Interviewer: The target is general stress protein 26 from Rhodocyclus tenuis: MSYEEHLDEVTTLITEIYDVADDAAIRMVMRAQDEEFFSGHDDDPSICTLERAHEDARLVFRKYGK

The starting minibinder is: SNILLESLDKEKIFSNLKGYPPAEAKLIYERFKRYLRQLDENEGNPEAIRKIHKKFKRMLEDLAPGYPELKGYTQEMYDIAYSRYGDIVN

Modelled complex:
Amino acid sequence: MSYEEHLDEVTTLITEIYDVADDAAIRMVMRAQDEEFFSGHDDDPSICTLERAHEDARLVFRKYGK
Amino acid sequence: SNILLESLDKEKIFSNLKGYPPAEAKLIYERFKRYLRQLDENEGNPEAIRKIHKKFKRMLEDLAPGYPELKGYTQEMYDIAYSRYGDIVN
């Protein structure tokens, strides 16, 4: 999937798995992007897979969720 | 069914989000595409459609303080949804 589709999937997984409101999940993902969490994905979109999105959701929520 | 999503003119929507930071605009656009798909997946279920619309509307309202240009583009997003579901969500 594309880079933007991957961020959307990560956002969705955060809302579903961790019961997070949509705006809060979007802010977590945007903060992660600003801190270069997704820079490797931007450079190589082939790593934007559904399996990777689950791992990314876990890491983003852990690091950027409050 | 993906009738709304297949009719989407993303160049028009992006043009209206021009004053919005590109990353946030692109993610909000992906959220909007997901919303349109959810509406069509629940065609014939007015209560589900109302809940999906209410959730999407709440998301845009909650984002607006941090992304003030978003408010200027929300009506075009709603107009696309209203083309099929306006009698339910209006």

Designer: All structures and binding outcomes here are computed predictions, with no experiment behind them.

Interviewer: Does swapping the binder's glutamate 30 to isoleucine make predicted binding tighter or looser?

Designer: Far looser. Glu30, on binder helix 3, rests against the target's Glu4 and Asp8, close to the like charge of its Glu5. Isoleucine removes that repulsion, yet no reliable complex emerges. Its stiff, branched side chain may suit this polar patch poorly.

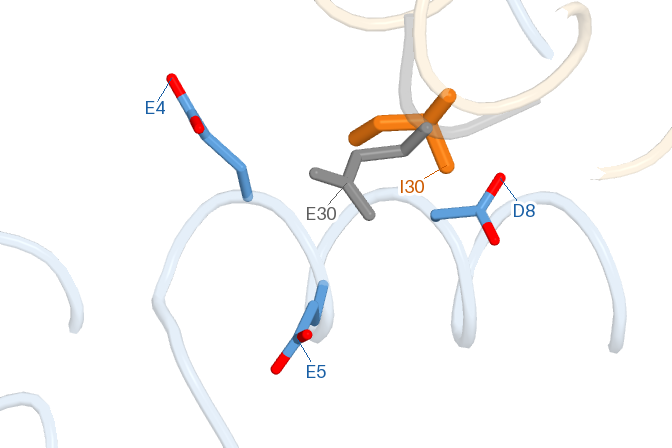
Glutamate 30 to isoleucine, with the old side chain gray, the new one orange, and target Glu4, Glu5 and Asp8 blue. The close-ups each come from a single predicted structure, whose polar contacts are dashed; the discussion ignores those that don't recur across predictions.

Interviewer: Do aspartate 62 to asparagine and leucine 63 to glutamate make the binder stick better?

Designer: No, predicted binding is much worse, with no settled placement. On binder helix 4, Asp62 touches target Asp23 and makes a backbone hydrogen bond with target Arg27, while Leu63 leans on target Asp23 and Ile26. Glutamate would bring another negative charge toward Asp23, but either swap could be responsible.

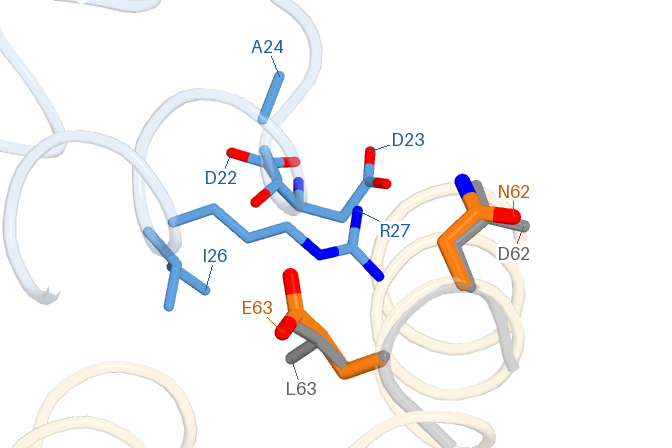
Leucine 63 to glutamate and aspartate 62 to asparagine, overlaid on the parent's pose near target Asp23, Ile26 and Arg27.

Interviewer: Would alanine 23 to glycine with arginine 31 to glutamate disrupt binding?

Designer: Yes, severely, in the prediction. Binder Ala23 only grazes target Met30 and Gln33, but binder Arg31 forms salt bridges with target Asp8 and Asp22, contacts Thr11, and hydrogen-bonds to Thr12 and the Asp8 backbone. Reversing its charge plausibly explains the uncertain docking, though glycine may also weaken helix 3.

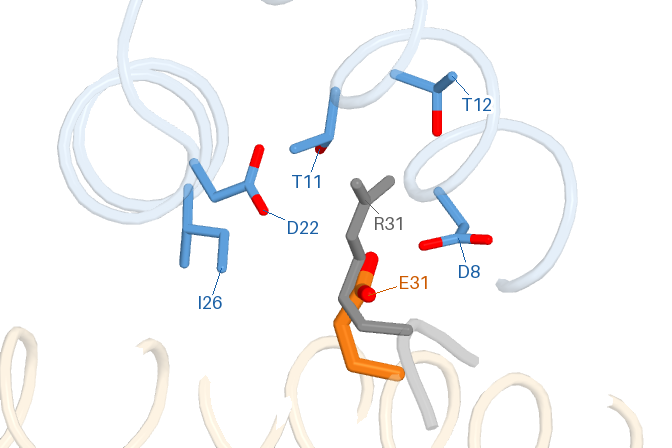
Arginine 31 to glutamate beside target Asp8, Thr11, Thr12 and Asp22.

Interviewer: Does leucine 27 to glutamate help or harm?

Designer: It harms predicted binding greatly. Leu27, on binder helix 3, nestles against target Leu7, Asp8, Ile26 and Met30. The variant finds no convincing fit, probably because burying a charge in that mostly hydrophobic patch, beside an aspartate, is costly.

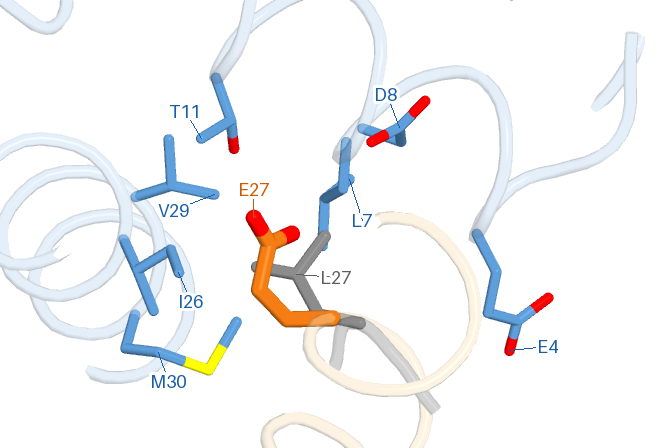
Leucine 27 to glutamate, overlaid on the parent's pose among target Leu7, Asp8, Ile26 and Met30.

Interviewer: With glutamate 24 to glutamine and arginine 31 to asparagine, is binding tighter or looser?

Designer: It is predicted to be far looser, with no dependable arrangement. Binder Glu24 lies against target Met30, which glutamine could probably still do. Asparagine is neutral and too short to copy Arg31's links to target Asp8 and Asp22, making it the likelier cause, although the swaps aren't separated.

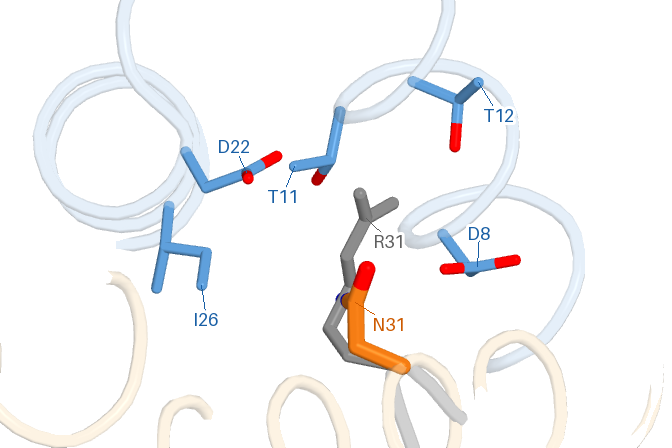
Arginine 31 to asparagine, overlaid on the parent's pose near target Asp8, Thr12 and Asp22.

Interviewer: Does glutamate 30 to arginine improve the binder's grip?

Designer: No, the modelled grip is much worse. A positive charge looks attractive where Glu30 faces target Glu4, Glu5 and Asp8, but the variant has no well-defined position. Charge matching alone doesn't seem to govern this site.

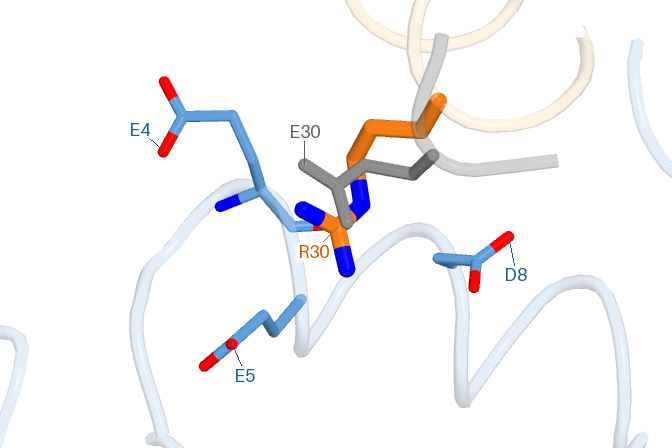
Glutamate 30 to arginine beside target Glu4, Glu5 and Asp8.

Interviewer: Would tyrosine 67 to lysine disrupt binding?

Designer: No, it enhances predicted binding, and Lys67 joins the parent sequence. Tyr67, in a binder loop, just brushes target Met30, and lysine makes no consistent contact here. Extra positive charge may suit this acidic target, but the contacts don't explain the gain.

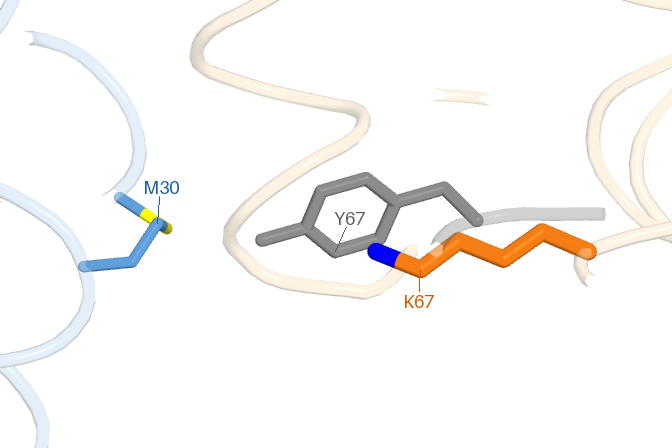
Tyrosine 67 to lysine, shown with target Met30.

Interviewer: Do alanine 25 to threonine and asparagine 45 to serine help or harm?

Designer: They harm it badly, leaving no trustworthy predicted complex. Neither binder Ala25, on helix 3, nor Asn45, in a loop, steadily touches the target. An effect on the binder's own fold is possible.

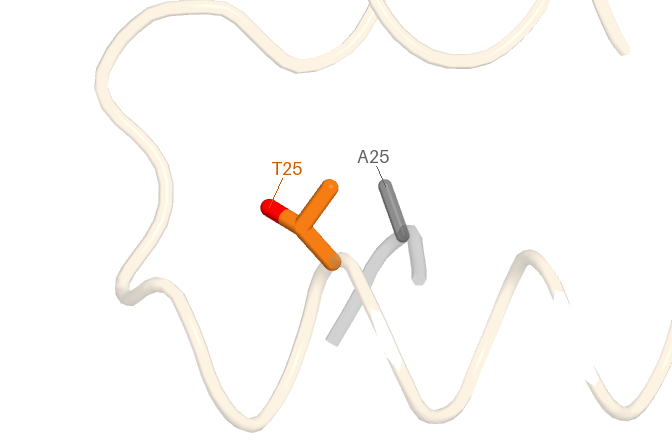
Alanine 25 to threonine, overlaid on the parent's pose, with no target residue close enough to draw.

Interviewer: Does glutamate 30 to methionine tighten or loosen binding?

Designer: It loosens predicted binding. Methionine keeps the contacts with target Glu4 and Asp8 and packs against Glu5 without repelling it, while binder Lys55 gains contact with target Asp22. That all looks favorable, so the contacts leave the decline unexplained.

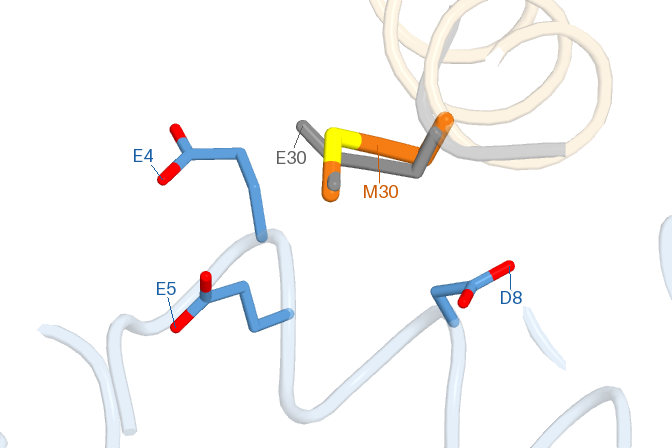
Glutamate 30 to methionine beside target Glu4, Glu5 and Asp8.

Interviewer: Does the binder stick better with glutamate 30 to methionine plus lysine 51 to glutamate?

Designer: No, it is expected to stick far worse, and its placement becomes uncertain. Lys51, on binder helix 4, has no lasting target contact. Since methionine alone costs less, the charge reversal seems to add harm, perhaps by making the binder more negative.

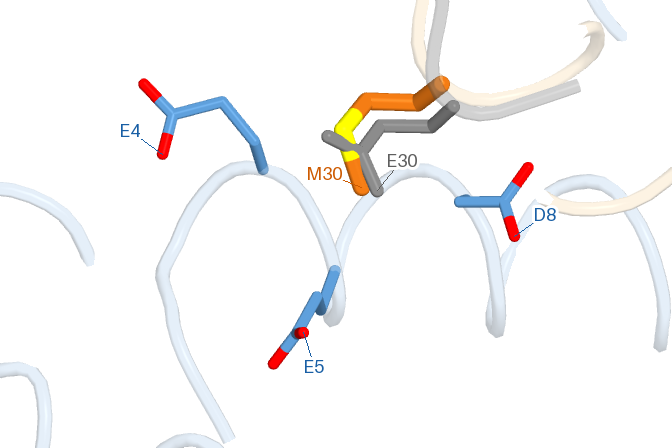
Glutamate 30 to methionine in this double swap, with target Glu4, Glu5 and Asp8.

Interviewer: Would glutamate 30 to lysine disrupt binding?

Designer: Yes, predicted binding is heavily disrupted. Glu30's contacts with target Glu4 and Asp8 give way to no clear docking at all. As with arginine, nearby target acids aren't enough to make a positive side chain work.

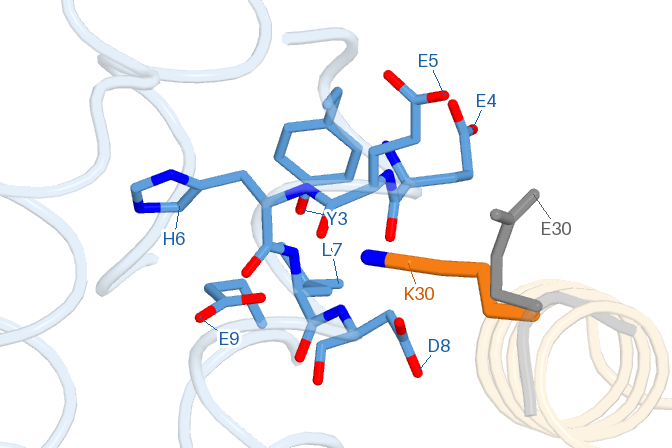
Glutamate 30 to lysine, overlaid on the parent's pose near target Glu4, Glu5, Asp8 and Glu9.

Interviewer: Tell me plainly, does arginine 34 to histidine help or harm?

Designer: It harms computed binding greatly. Arg34, on binder helix 3, forms salt bridges with target Asp8 and Glu9, and both touches and hydrogen-bonds to Thr12. Histidine, shorter and mostly neutral, probably cannot maintain that network, and no reliable fit appears.

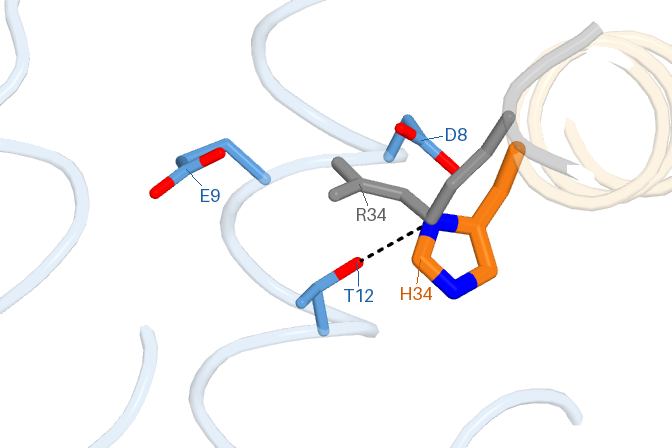
Arginine 34 to histidine beside target Asp8, Glu9 and Thr12.

Interviewer: Is binding tighter or looser with aspartate 62 to tyrosine?

Designer: Far looser, by prediction. The swap removes a like charge beside target Asp23, yet the binder no longer settles anywhere convincing. The large ring may not fit where Asp62 approaches target Asp23 and Arg27.

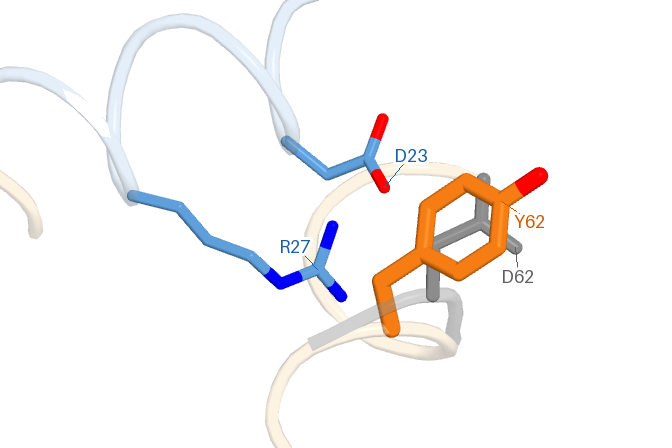
Aspartate 62 to tyrosine, overlaid on the parent's pose near target Asp23 and Arg27.

Interviewer: Does arginine 34 to glutamate make the binder stick better?

Designer: No, modelled binding is much worse, without a dependable complex. Where arginine pairs with target Asp8 and Glu9, glutamate would be expected to repel both. Together with histidine, this suggests a need for positive charge here.

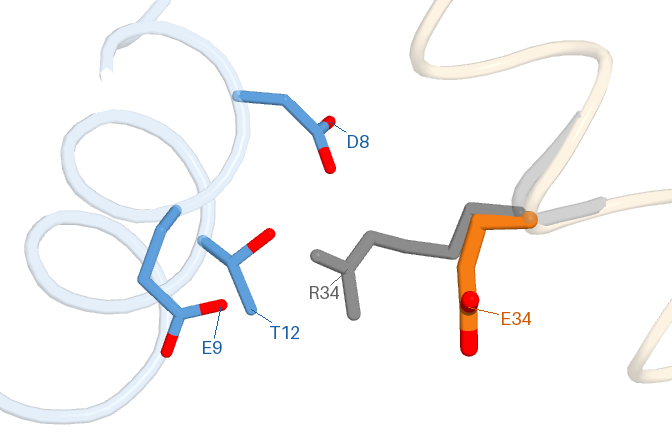
Arginine 34 to glutamate, overlaid on the parent's pose near target Asp8, Glu9 and Thr12.

Interviewer: Would glutamate 30 to methionine with aspartate 87 to glutamate disrupt binding?

Designer: Yes, predicted binding falls sharply. Binder Met30 touches target Glu5 and Asp8 but loses the Glu4 contact. Position 87, on binder helix 5, has no stable target contact with either side chain, so the size of the drop is hard to explain.

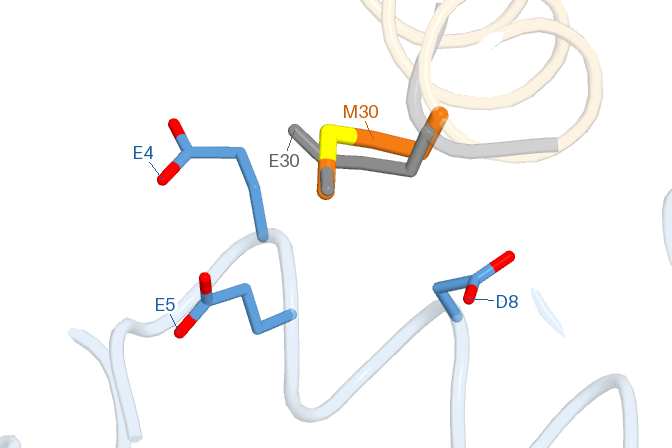
Glutamate 30 to methionine in this variant, with target Glu4, Glu5 and Asp8.

Interviewer: Do arginine 34 to lysine and leucine 63 to alanine help or harm?

Designer: They do great harm in the prediction. Lysine keeps the salt bridge to target Asp8 and the hydrogen bond to Thr12, but loses Glu9. Alanine gives up leucine's contacts with target Asp23 and Ile26. Binder Glu24, Lys26 and Arg31 gain some packing, while Leu27, Glu30 and Met59 lose some. Either shortened side chain could be at fault.

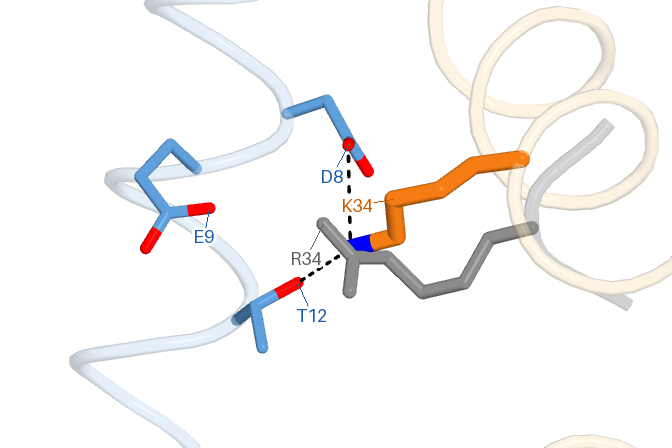
Arginine 34 to lysine beside target Asp8, Glu9 and Thr12.

Interviewer: With glutamate 30 to methionine and histidine 53 to phenylalanine, is binding tighter or looser?

Designer: It is predicted to be far tighter, and both swaps enter the parent sequence. Binder Met30 lies against target Glu4, Glu5 and Asp8. Binder Lys26 gains packing with target Glu4, and binder Asp62 leaves the like charge of target Asp23. Binder Glu24 approaches that charge instead and picks up target Ile26, which binder Met59 releases.

Position 53, on binder helix 4, has no steady contact before or after. Yet methionine alone does worse, so phenylalanine makes the difference in this pairing, perhaps through better packing inside the binder.

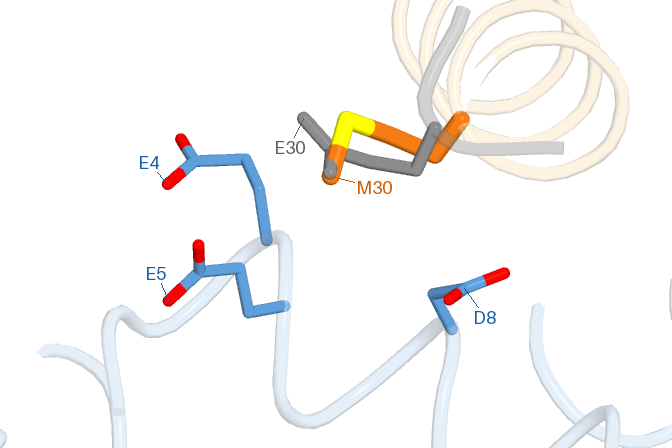
Glutamate 30 to methionine in this pairing, with target Glu4, Glu5 and Asp8.

Interviewer: Does leucine 63 to arginine improve the grip?

Designer: No, the predicted grip is far worse. Binder Leu63 now only skims target Asp23 and Ile26, and arginine finds no consistent partner. Binder Asp62 loses its packing and backbone hydrogen bond with target Asp22, which binder Tyr35 engages instead. Leucine may help position helix 4 even when its own contact is light.

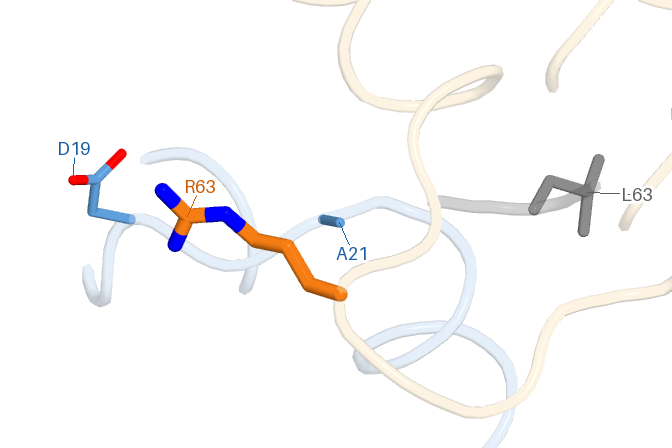
Leucine 63 to arginine near target Asp19 and Ala21, with the parent overlaid on the variant's pose.

Interviewer: Would methionine 30 to tyrosine with aspartate 62 to threonine disrupt binding?

Designer: No, predicted binding stays about the same, and the parent sequence is kept. Tyrosine retains target Glu4 and Asp8 but loses Glu5. Threonine retains target Ala21 but loses Asp22, which binder Tyr35 now touches and hydrogen-bonds to. Binder Arg31 also replaces Glu24 against target Ile26, so gains may offset losses.

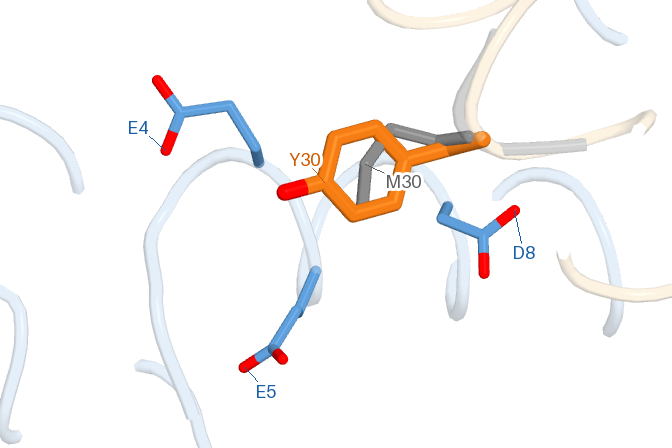
Methionine 30 to tyrosine beside target Glu4, Glu5 and Asp8.

Interviewer: Which design comes out best overall?

Designer: The one carrying tyrosine 67 to lysine, glutamate 30 to methionine and histidine 53 to phenylalanine. Its interface is confidently modelled, and its predicted binding is far better than at the start.

Its sequence is: SNILLESLDKEKIFSNLKGYPPAEAKLIYMRFKRYLRQLDENEGNPEAIRKIFKKFKRMLEDLAPGKPELKGYTQEMYDIAYSRYGDIVN

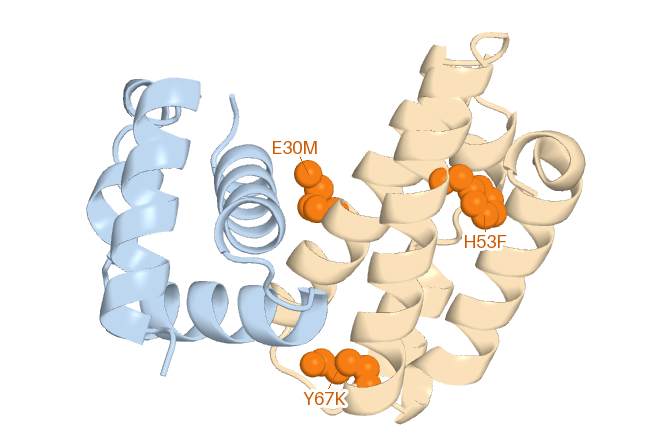
The whole final complex, with the target pale blue, the binder pale orange, and side chains that differ from the start as orange spheres.

Interviewer: What does this target want from a binder?

Designer: The predictions favor a hydrophobic anchor surrounded by well-placed positive charges. On binder helix 3, Leu27 covers target Leu7, Ile26, Val29 and Met30. Arginines at 31 and 34 reach target Asp8, Glu9, Thr12 and Asp22 between them, and binder Lys26 pairs with target Glu4. In the final design, binder Lys55, Arg58 and Lys67 also bridge to target Glu16, Asp19 and Asp23, respectively, while binder Met59 and Asp62 sit against target Asp22.

They also favor leucine at binder position 63, a small polar residue at 62, and methionine at 30 when Phe53 accompanies it, so positions away from the interface deserve attention too. They disfavor an acid at 27, isoleucine or a positive charge at 30, tyrosine at 62, a charge at 63, and variants that shorten either arginine at 31 and 34 or reverse its charge.